The target was a PAS domain-containing protein from Methanoplanus, possibly a single domain of it: MDFLRKKNDQSRLYRFAFHYSPVGICIISHPDFEILEINRSFTEMVCSGADVKGKLFSSVWEKTKERDILMTGIVRNGVFGWERLKLKGPEDSGSVYLVHGVMFDDSYIMISVKIPEET

The starting binder was a nanobody of 120 residues: QVQLQESGGGLVQAGGSLRLSCAASGSTSDLYYRGWYRQAPGKQRELVAHSLGEVSTNYADSVKGRFTISRDNAKNTVYLQMNSLKPEDTAVYYCNADRIDDDRGLVSYWGQGTQVTVSS

The site was largely helical, centred on the target's Lys65 to Arg76, where charged side chains flanked the nonpolar surfaces of Ile69, Met71 and Val75. All three of the binder's complementarity-determining regions (CDRs) reached it. Numbering runs sequentially along each chain, without an antibody scheme.

All structures and binding effects were predicted from modelled interfaces, not measured. Each round mutated the best binder so far, called the reference.

## Round 1: position 50

Versus the starting binder, changing histidine 50 to methionine was predicted to give better binding. Both side chains at this CDR2 position only grazed the target's Asn77, so the contacts did not explain the gain. The variant became the reference.

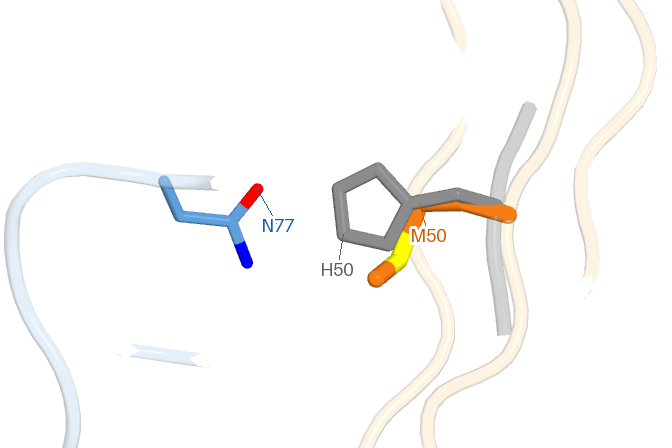
Histidine 50 to methionine beside target Asn77, with the old side chain gray, the new one orange and target residues blue. In every panel, a dashed line is a polar contact in that particular model; only those that persist from model to model count as bonds in the text.

## Round 2: position 53

When glycine 53 was mutated to asparagine, predicted binding declined sharply. The new CDR2 side chain packed against the target's Ile69, which glycine had scarcely reached. However, binder Val55 lost its hold on Ile69, and binder Glu54 lost its salt bridge to target Lys65. In this setting, asparagine may have displaced its neighbours. The mutation was dropped.

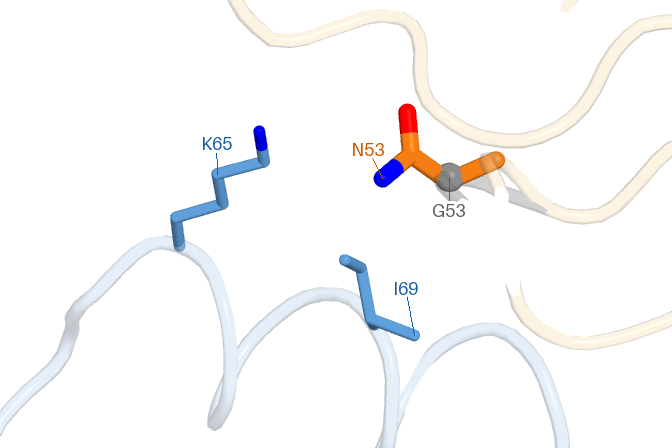
Glycine 53 to asparagine, with target Lys65 and Ile69.

## Round 3: position 96

The asparagine 96 to glutamine variant was predicted to associate more readily than the reference. The longer CDR3 amide gave up a hydrogen bond to the target's Arg76. Binder Tyr33 and Tyr37 also lost their hydrogen bonds to that arginine, while binder Ser108 gained one. This exchange offered no clear reason for the improvement. Gln96 was carried forward.

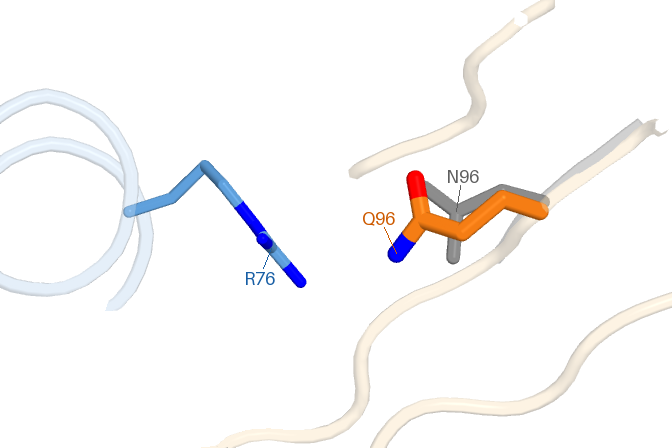
Asparagine 96 to glutamine, with target Arg76.

## Round 4: positions 50, 53 and 55

The binder with methionine 50 to histidine, glycine 53 to asparagine and valine 55 to aspartate was expected to bind more avidly than the reference. The restored His50 packed against target Arg76 and hydrogen-bonded to Asn77. Asn53 rested on target Ile69, while Asp55 made no steady contact, abandoning valine's contacts with Ile69, Phe80 and Glu83.

Elsewhere, binder Asp30 gained a salt bridge to target Lys63, and binder Leu52 traded target Phe80 for Gly73. Binder Ile100 and Asp102 lost packing on target Val75 and Phe33, respectively. Removing Val55 may have made room for Asn53, but no single mutation could be credited. All three entered the reference.

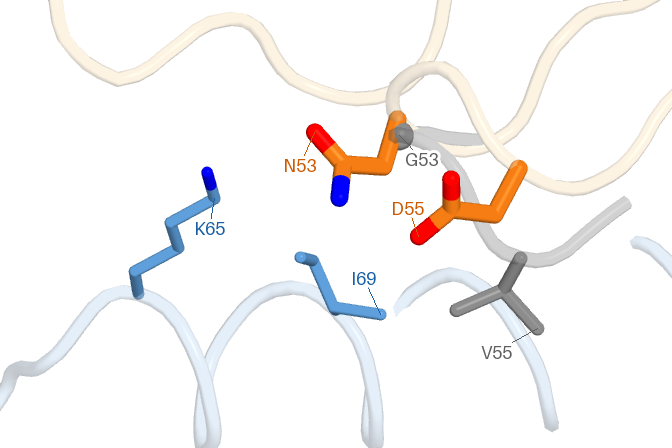
Valine 55 to aspartate and glycine 53 to asparagine near target Lys65 and Ile69, with the old binder laid onto the new pose.

## Round 5: positions 98, 102 and 105

Versus the reference, combining aspartate 98 to tryptophan, aspartate 102 to tyrosine and glycine 105 to tryptophan gave far worse predicted binding. No reliable complex emerged. Asp98 and Asp102 had formed salt bridges with the target's Arg76 and Arg67, which uncharged aromatic rings could not replace. Lost charge or added bulk in CDR3 could have been responsible. The reference stood.

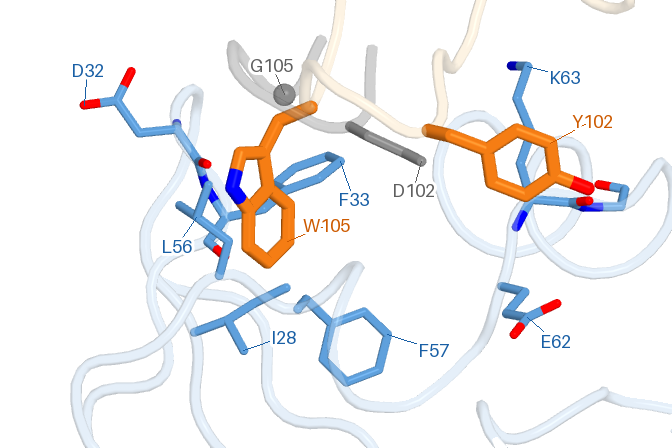
Aspartate 102 to tyrosine and glycine 105 to tryptophan, laid onto the earlier pose near target Asp32, Phe33 and Lys63.

## Round 6: position 32

When tyrosine 32 was mutated to leucine, predicted binding fell steeply. The CDR1 tyrosine had spanned the target's Lys65, Asp68 and Ile69, whereas leucine reached only Lys65. Binder His50 also lost its packing against target Arg76. A broad ring with a polar tip probably suited this partly charged surface better, and Tyr32 stayed.

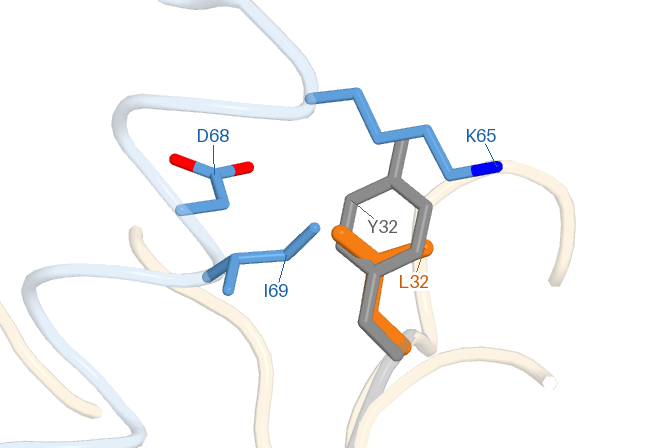
Tyrosine 32 to leucine, with target Lys65, Asp68 and Ile69.

## Round 7: position 102

The aspartate 102 to tyrosine variant was predicted to associate far less readily than the reference. It could not be placed with confidence. Aspartate had paired with the target's Arg67 and lain against Ser58, with which it shared a backbone hydrogen bond. The position appeared to need a compact, negative side chain, so Asp102 remained. This mutation alone was enough to produce a loss like that of round 5.

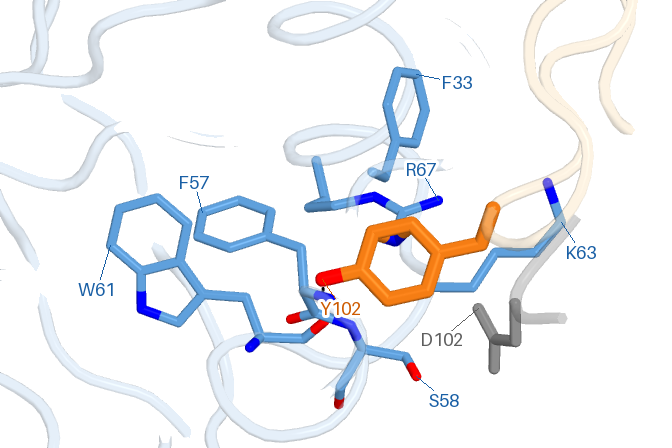
Aspartate 102 to tyrosine, with target Ser58, Lys63 and Arg67 among the surrounding residues.

## Round 8: position 52

The binder with leucine 52 to alanine was expected to bind far less avidly than the reference. Its position on the target was uncertain. Leucine had covered the target's Ile69 and Gly73, where the lack of a side chain leaves room for a partner to approach the helix. Alanine was probably too short to fill that space. Leu52 was retained.

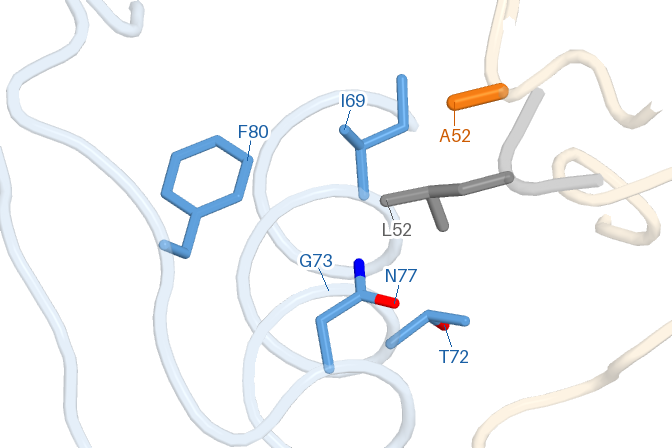
Leucine 52 to alanine, with target Ile69, Gly73 and their neighbours.

## Round 9: positions 32, 52 and 98

Versus the reference, tyrosine 32 to arginine, leucine 52 to phenylalanine and aspartate 98 to phenylalanine together gave much worse predicted binding. No dependable pose was found. The mutations put positive charge near target Lys65, enlarged the side chain facing Gly73 and removed the acidic partner of Arg76. Their effects could not be separated, and none was kept.

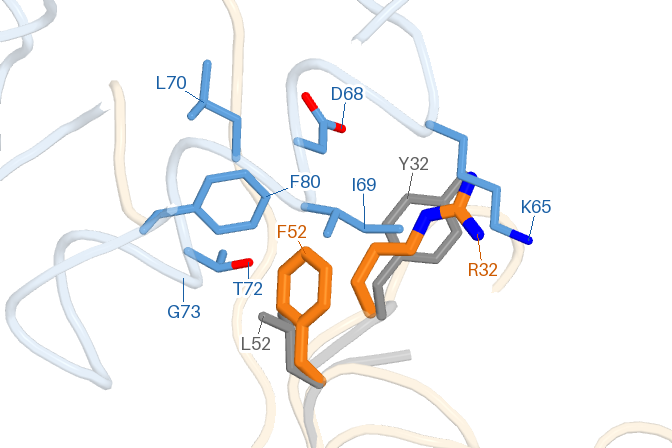
Leucine 52 to phenylalanine and tyrosine 32 to arginine, laid onto the earlier pose near target Lys65, Ile69 and Gly73.

## Round 10: positions 30, 103 and 105

When aspartate 30 to tyrosine, aspartate 103 to valine and glycine 105 to tryptophan were introduced, predicted binding declined greatly. The complex could not be modelled reliably. Asp30 had formed a salt bridge with target Lys63, while Asp103 had merely brushed target Leu56, and Gly105 the stretch from Pro31 to Phe33. Either the lost charges or a distorted CDR3 might have been the cause. The variant was discarded.

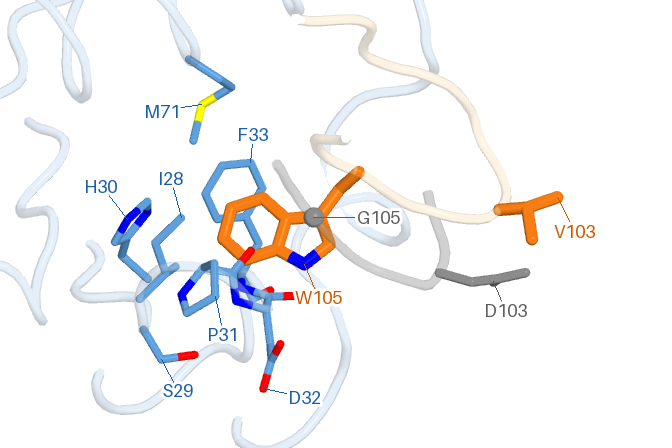
Glycine 105 to tryptophan and aspartate 103 to valine, laid onto the earlier pose near target Pro31, Asp32 and Phe33.

## Round 11: position 100

The isoleucine 100 to leucine variant was predicted to associate much less readily than the reference. Leucine preserved packing on the target's Phe33, Asp68 and Met71 and a backbone hydrogen bond with Lys63, but lost Thr72. Binder Asp102 lost its hydrogen bond with target Ser58, and His50 its packing on Arg76; new contacts elsewhere did not compensate. Because the two side chains are isomers, isoleucine's branching near the backbone probably mattered. Ile100 stayed.

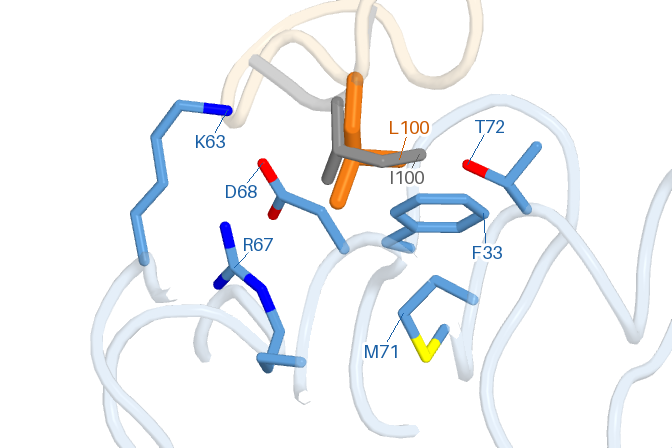
Isoleucine 100 to leucine, with target Phe33, Asp68, Met71 and Thr72.

## Round 12: positions 52, 100 and 105

The binder with leucine 52 to methionine, isoleucine 100 to aspartate and glycine 105 to tryptophan was expected to bind far less avidly. It had no convincing pose. Aspartate would have put a charge against the target's nonpolar Phe33 and Met71, close to the like-charged Asp68. That was a plausible cause, although the other mutations could also have contributed. The reference was unchanged.

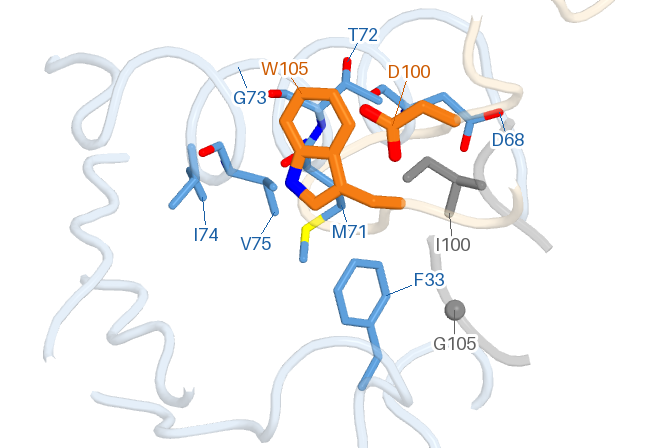
Isoleucine 100 to aspartate and glycine 105 to tryptophan, laid onto the earlier pose near target Phe33, Asp68 and Met71.

## Round 13: position 105

Versus the reference, changing glycine 105 to lysine gave far worse predicted binding. Lysine only skimmed the target's Pro31 and Phe33 and formed no salt bridge with Asp32. Binder His50, Leu52 and Ile100 each lost some packing on the helix, although Asp98 and Leu106 gained contact with target Thr72. Glycine may have permitted a loop shape that larger residues disturbed, consistent with the tryptophan variants. It was retained.

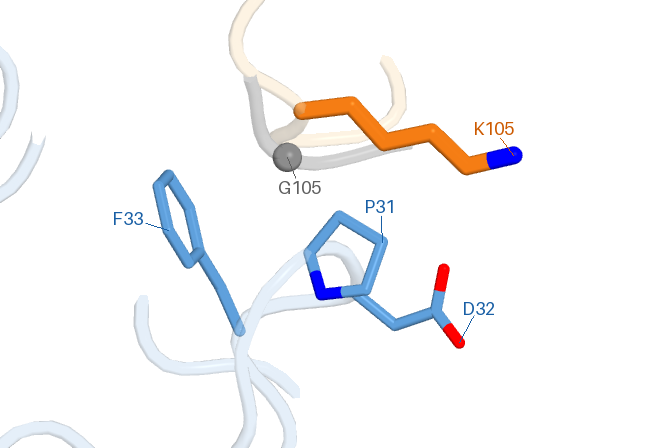
Glycine 105 to lysine, with target Pro31, Asp32 and Phe33.

## Round 14: position 98

When aspartate 98 was mutated to phenylalanine, predicted binding dropped heavily. The ring lay against the target's Thr72, Val75 and Arg76, and binder Tyr37 regained its hydrogen bond to Arg76. But the salt bridge was gone, Leu52 left target Ile69 and Gly73, and Ile100 left Thr72. The new packing apparently could not repay these losses, and Asp98 remained.

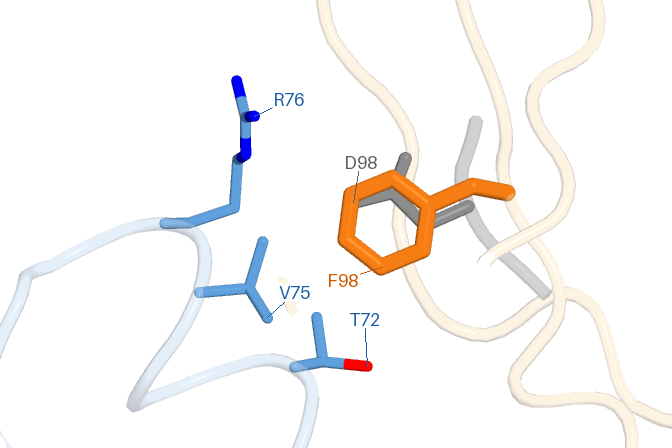
Aspartate 98 to phenylalanine, with target Thr72, Val75 and Arg76.

## Round 15: position 96

The glutamine 96 to asparagine variant was predicted to associate about as readily as the reference. Both amides only grazed the target's Arg76, though binder Tyr37 recovered its hydrogen bond to it. Glutamine's advantage in round 3 thus seemed to depend on the surrounding sequence. The reference kept Gln96.

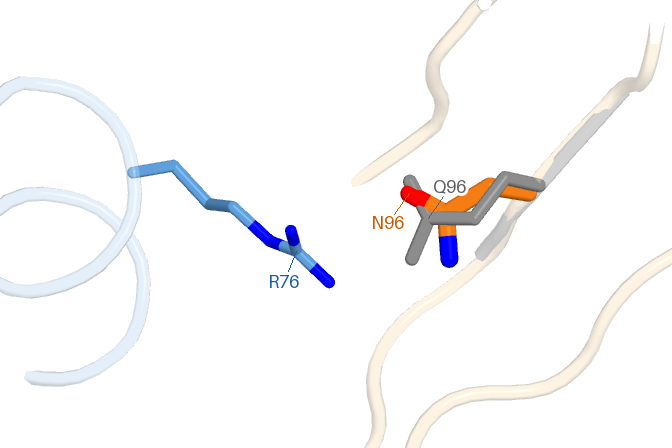
Glutamine 96 to asparagine, with target Arg76.

## Round 16: positions 30, 53 and 108

The binder with aspartate 30 to isoleucine, asparagine 53 to phenylalanine and serine 108 to leucine was expected to bind much less avidly. It adopted a different pose, with Phe53 against target Phe16 and Tyr20, Leu108 against target Asp51, and Ile30 without a steady partner. Losing the polar links to target Lys63 and Arg76 may have helped dislodge it. None of the mutations was adopted.

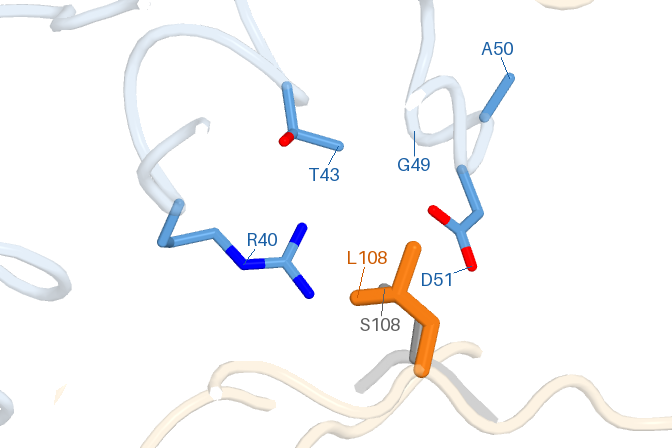
Serine 108 to leucine near target Ala50 and Asp51, with the old binder laid onto the new pose.

## Round 17: positions 32, 52 and 58

Versus the reference, tyrosine 32 to methionine, leucine 52 to isoleucine and asparagine 58 to aspartate together gave far worse predicted binding. No trustworthy complex resulted. Tyr32 and Leu52 had both packed against target Ile69, whereas binder Asn58 had hardly reached target Asn77. Reshaping the packing around Ile69 was a likely but untested cause. The variant was set aside.

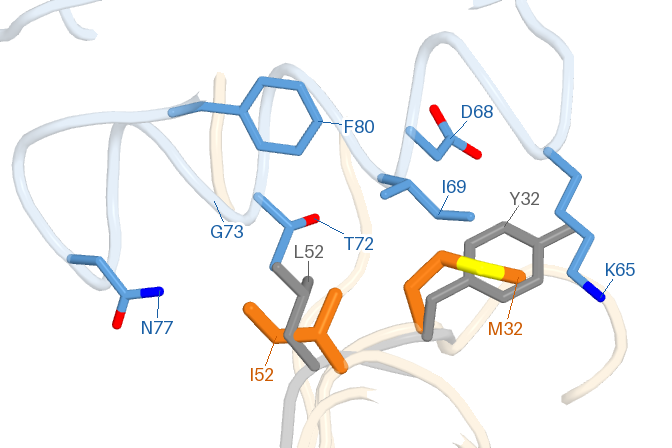
Tyrosine 32 to methionine and leucine 52 to isoleucine, with target Lys65, Asp68, Ile69 and Gly73.

## Round 18: positions 33, 102 and 108

When tyrosine 33 to serine, aspartate 102 to asparagine and serine 108 to arginine were introduced, predicted binding declined sharply. The binder could not be confidently positioned. The mutations removed a ring from the target's Thr72 and Arg76, neutralised the partner of Arg67, and put positive charge where serine had hydrogen-bonded to Arg76. Any of these could have been costly, and the reference stood.

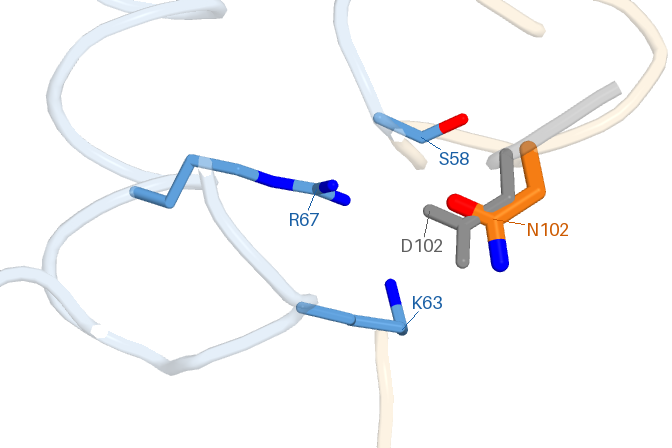
Aspartate 102 to asparagine, laid onto the earlier pose near target Ser58, Lys63 and Arg67.

## Round 19: position 104

The arginine 104 to glutamate variant was predicted to associate far less readily than the reference. Arginine had lightly touched the target's Pro31 and Asp32, while glutamate brushed only Pro31. Binder His50 and Leu52 lost packing on target Arg76 and Gly73, respectively. Repulsion from Asp32 was possible, but such faint local contacts did not explain so large a loss. Arg104 stayed.

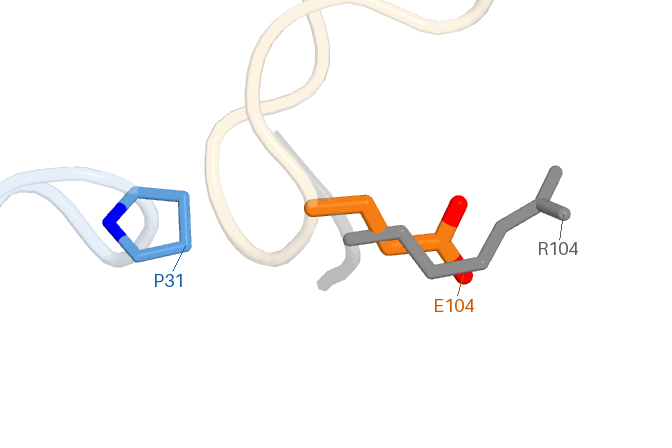
Arginine 104 to glutamate near target Pro31, with the old binder laid onto the new pose.

## The resulting binder

The best design was the reference established in round 4: QVQLQESGGGLVQAGGSLRLSCAASGSTSDLYYRGWYRQAPGKQRELVAHSLNEDSTNYADSVKGRFTISRDNAKNTVYLQMNSLKPEDTAVYYCQADRIDDDRGLVSYWGQGTQVTVSS

It differed from the start by glycine 53 to asparagine, valine 55 to aspartate and asparagine 96 to glutamine. It was predicted to bind far better than the starting nanobody, and its interface was modelled with confidence.

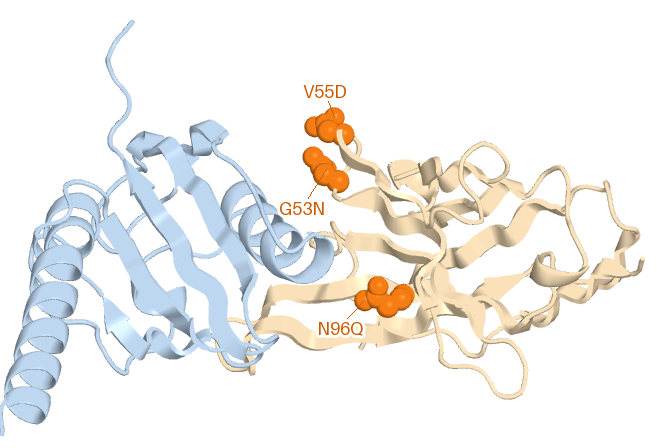
The whole final complex, with the target pale blue, the binder pale orange and side chains that differ from the start as orange spheres.

The predictions favored closely fitted packing along the target's helix: binder Tyr32 across Lys65, Asp68 and Ile69, Leu52 over Ile69 and Gly73, and Ile100 against Phe33, Met71 and Thr72. Around this core, they favored acidic side chains facing the target's positive charges, with Asp98 at Arg76 and Asp102 at Arg67. Asp30 at target Lys63, and Tyr33, His50 and Ser108 around Arg76, completed the site, although their individual worth in the final design was untested.

Asn53 was favored only in the company of other changes, including Asp55, while position 96 accepted either amide. The predictions argued against shrinking Tyr32 or Leu52, changing the branching of Ile100, or replacing Asp98 or Asp102 with aromatic rings. They also disfavored enlarging Gly105 or reversing the charge of Arg104, even though both residues made little direct contact with the target.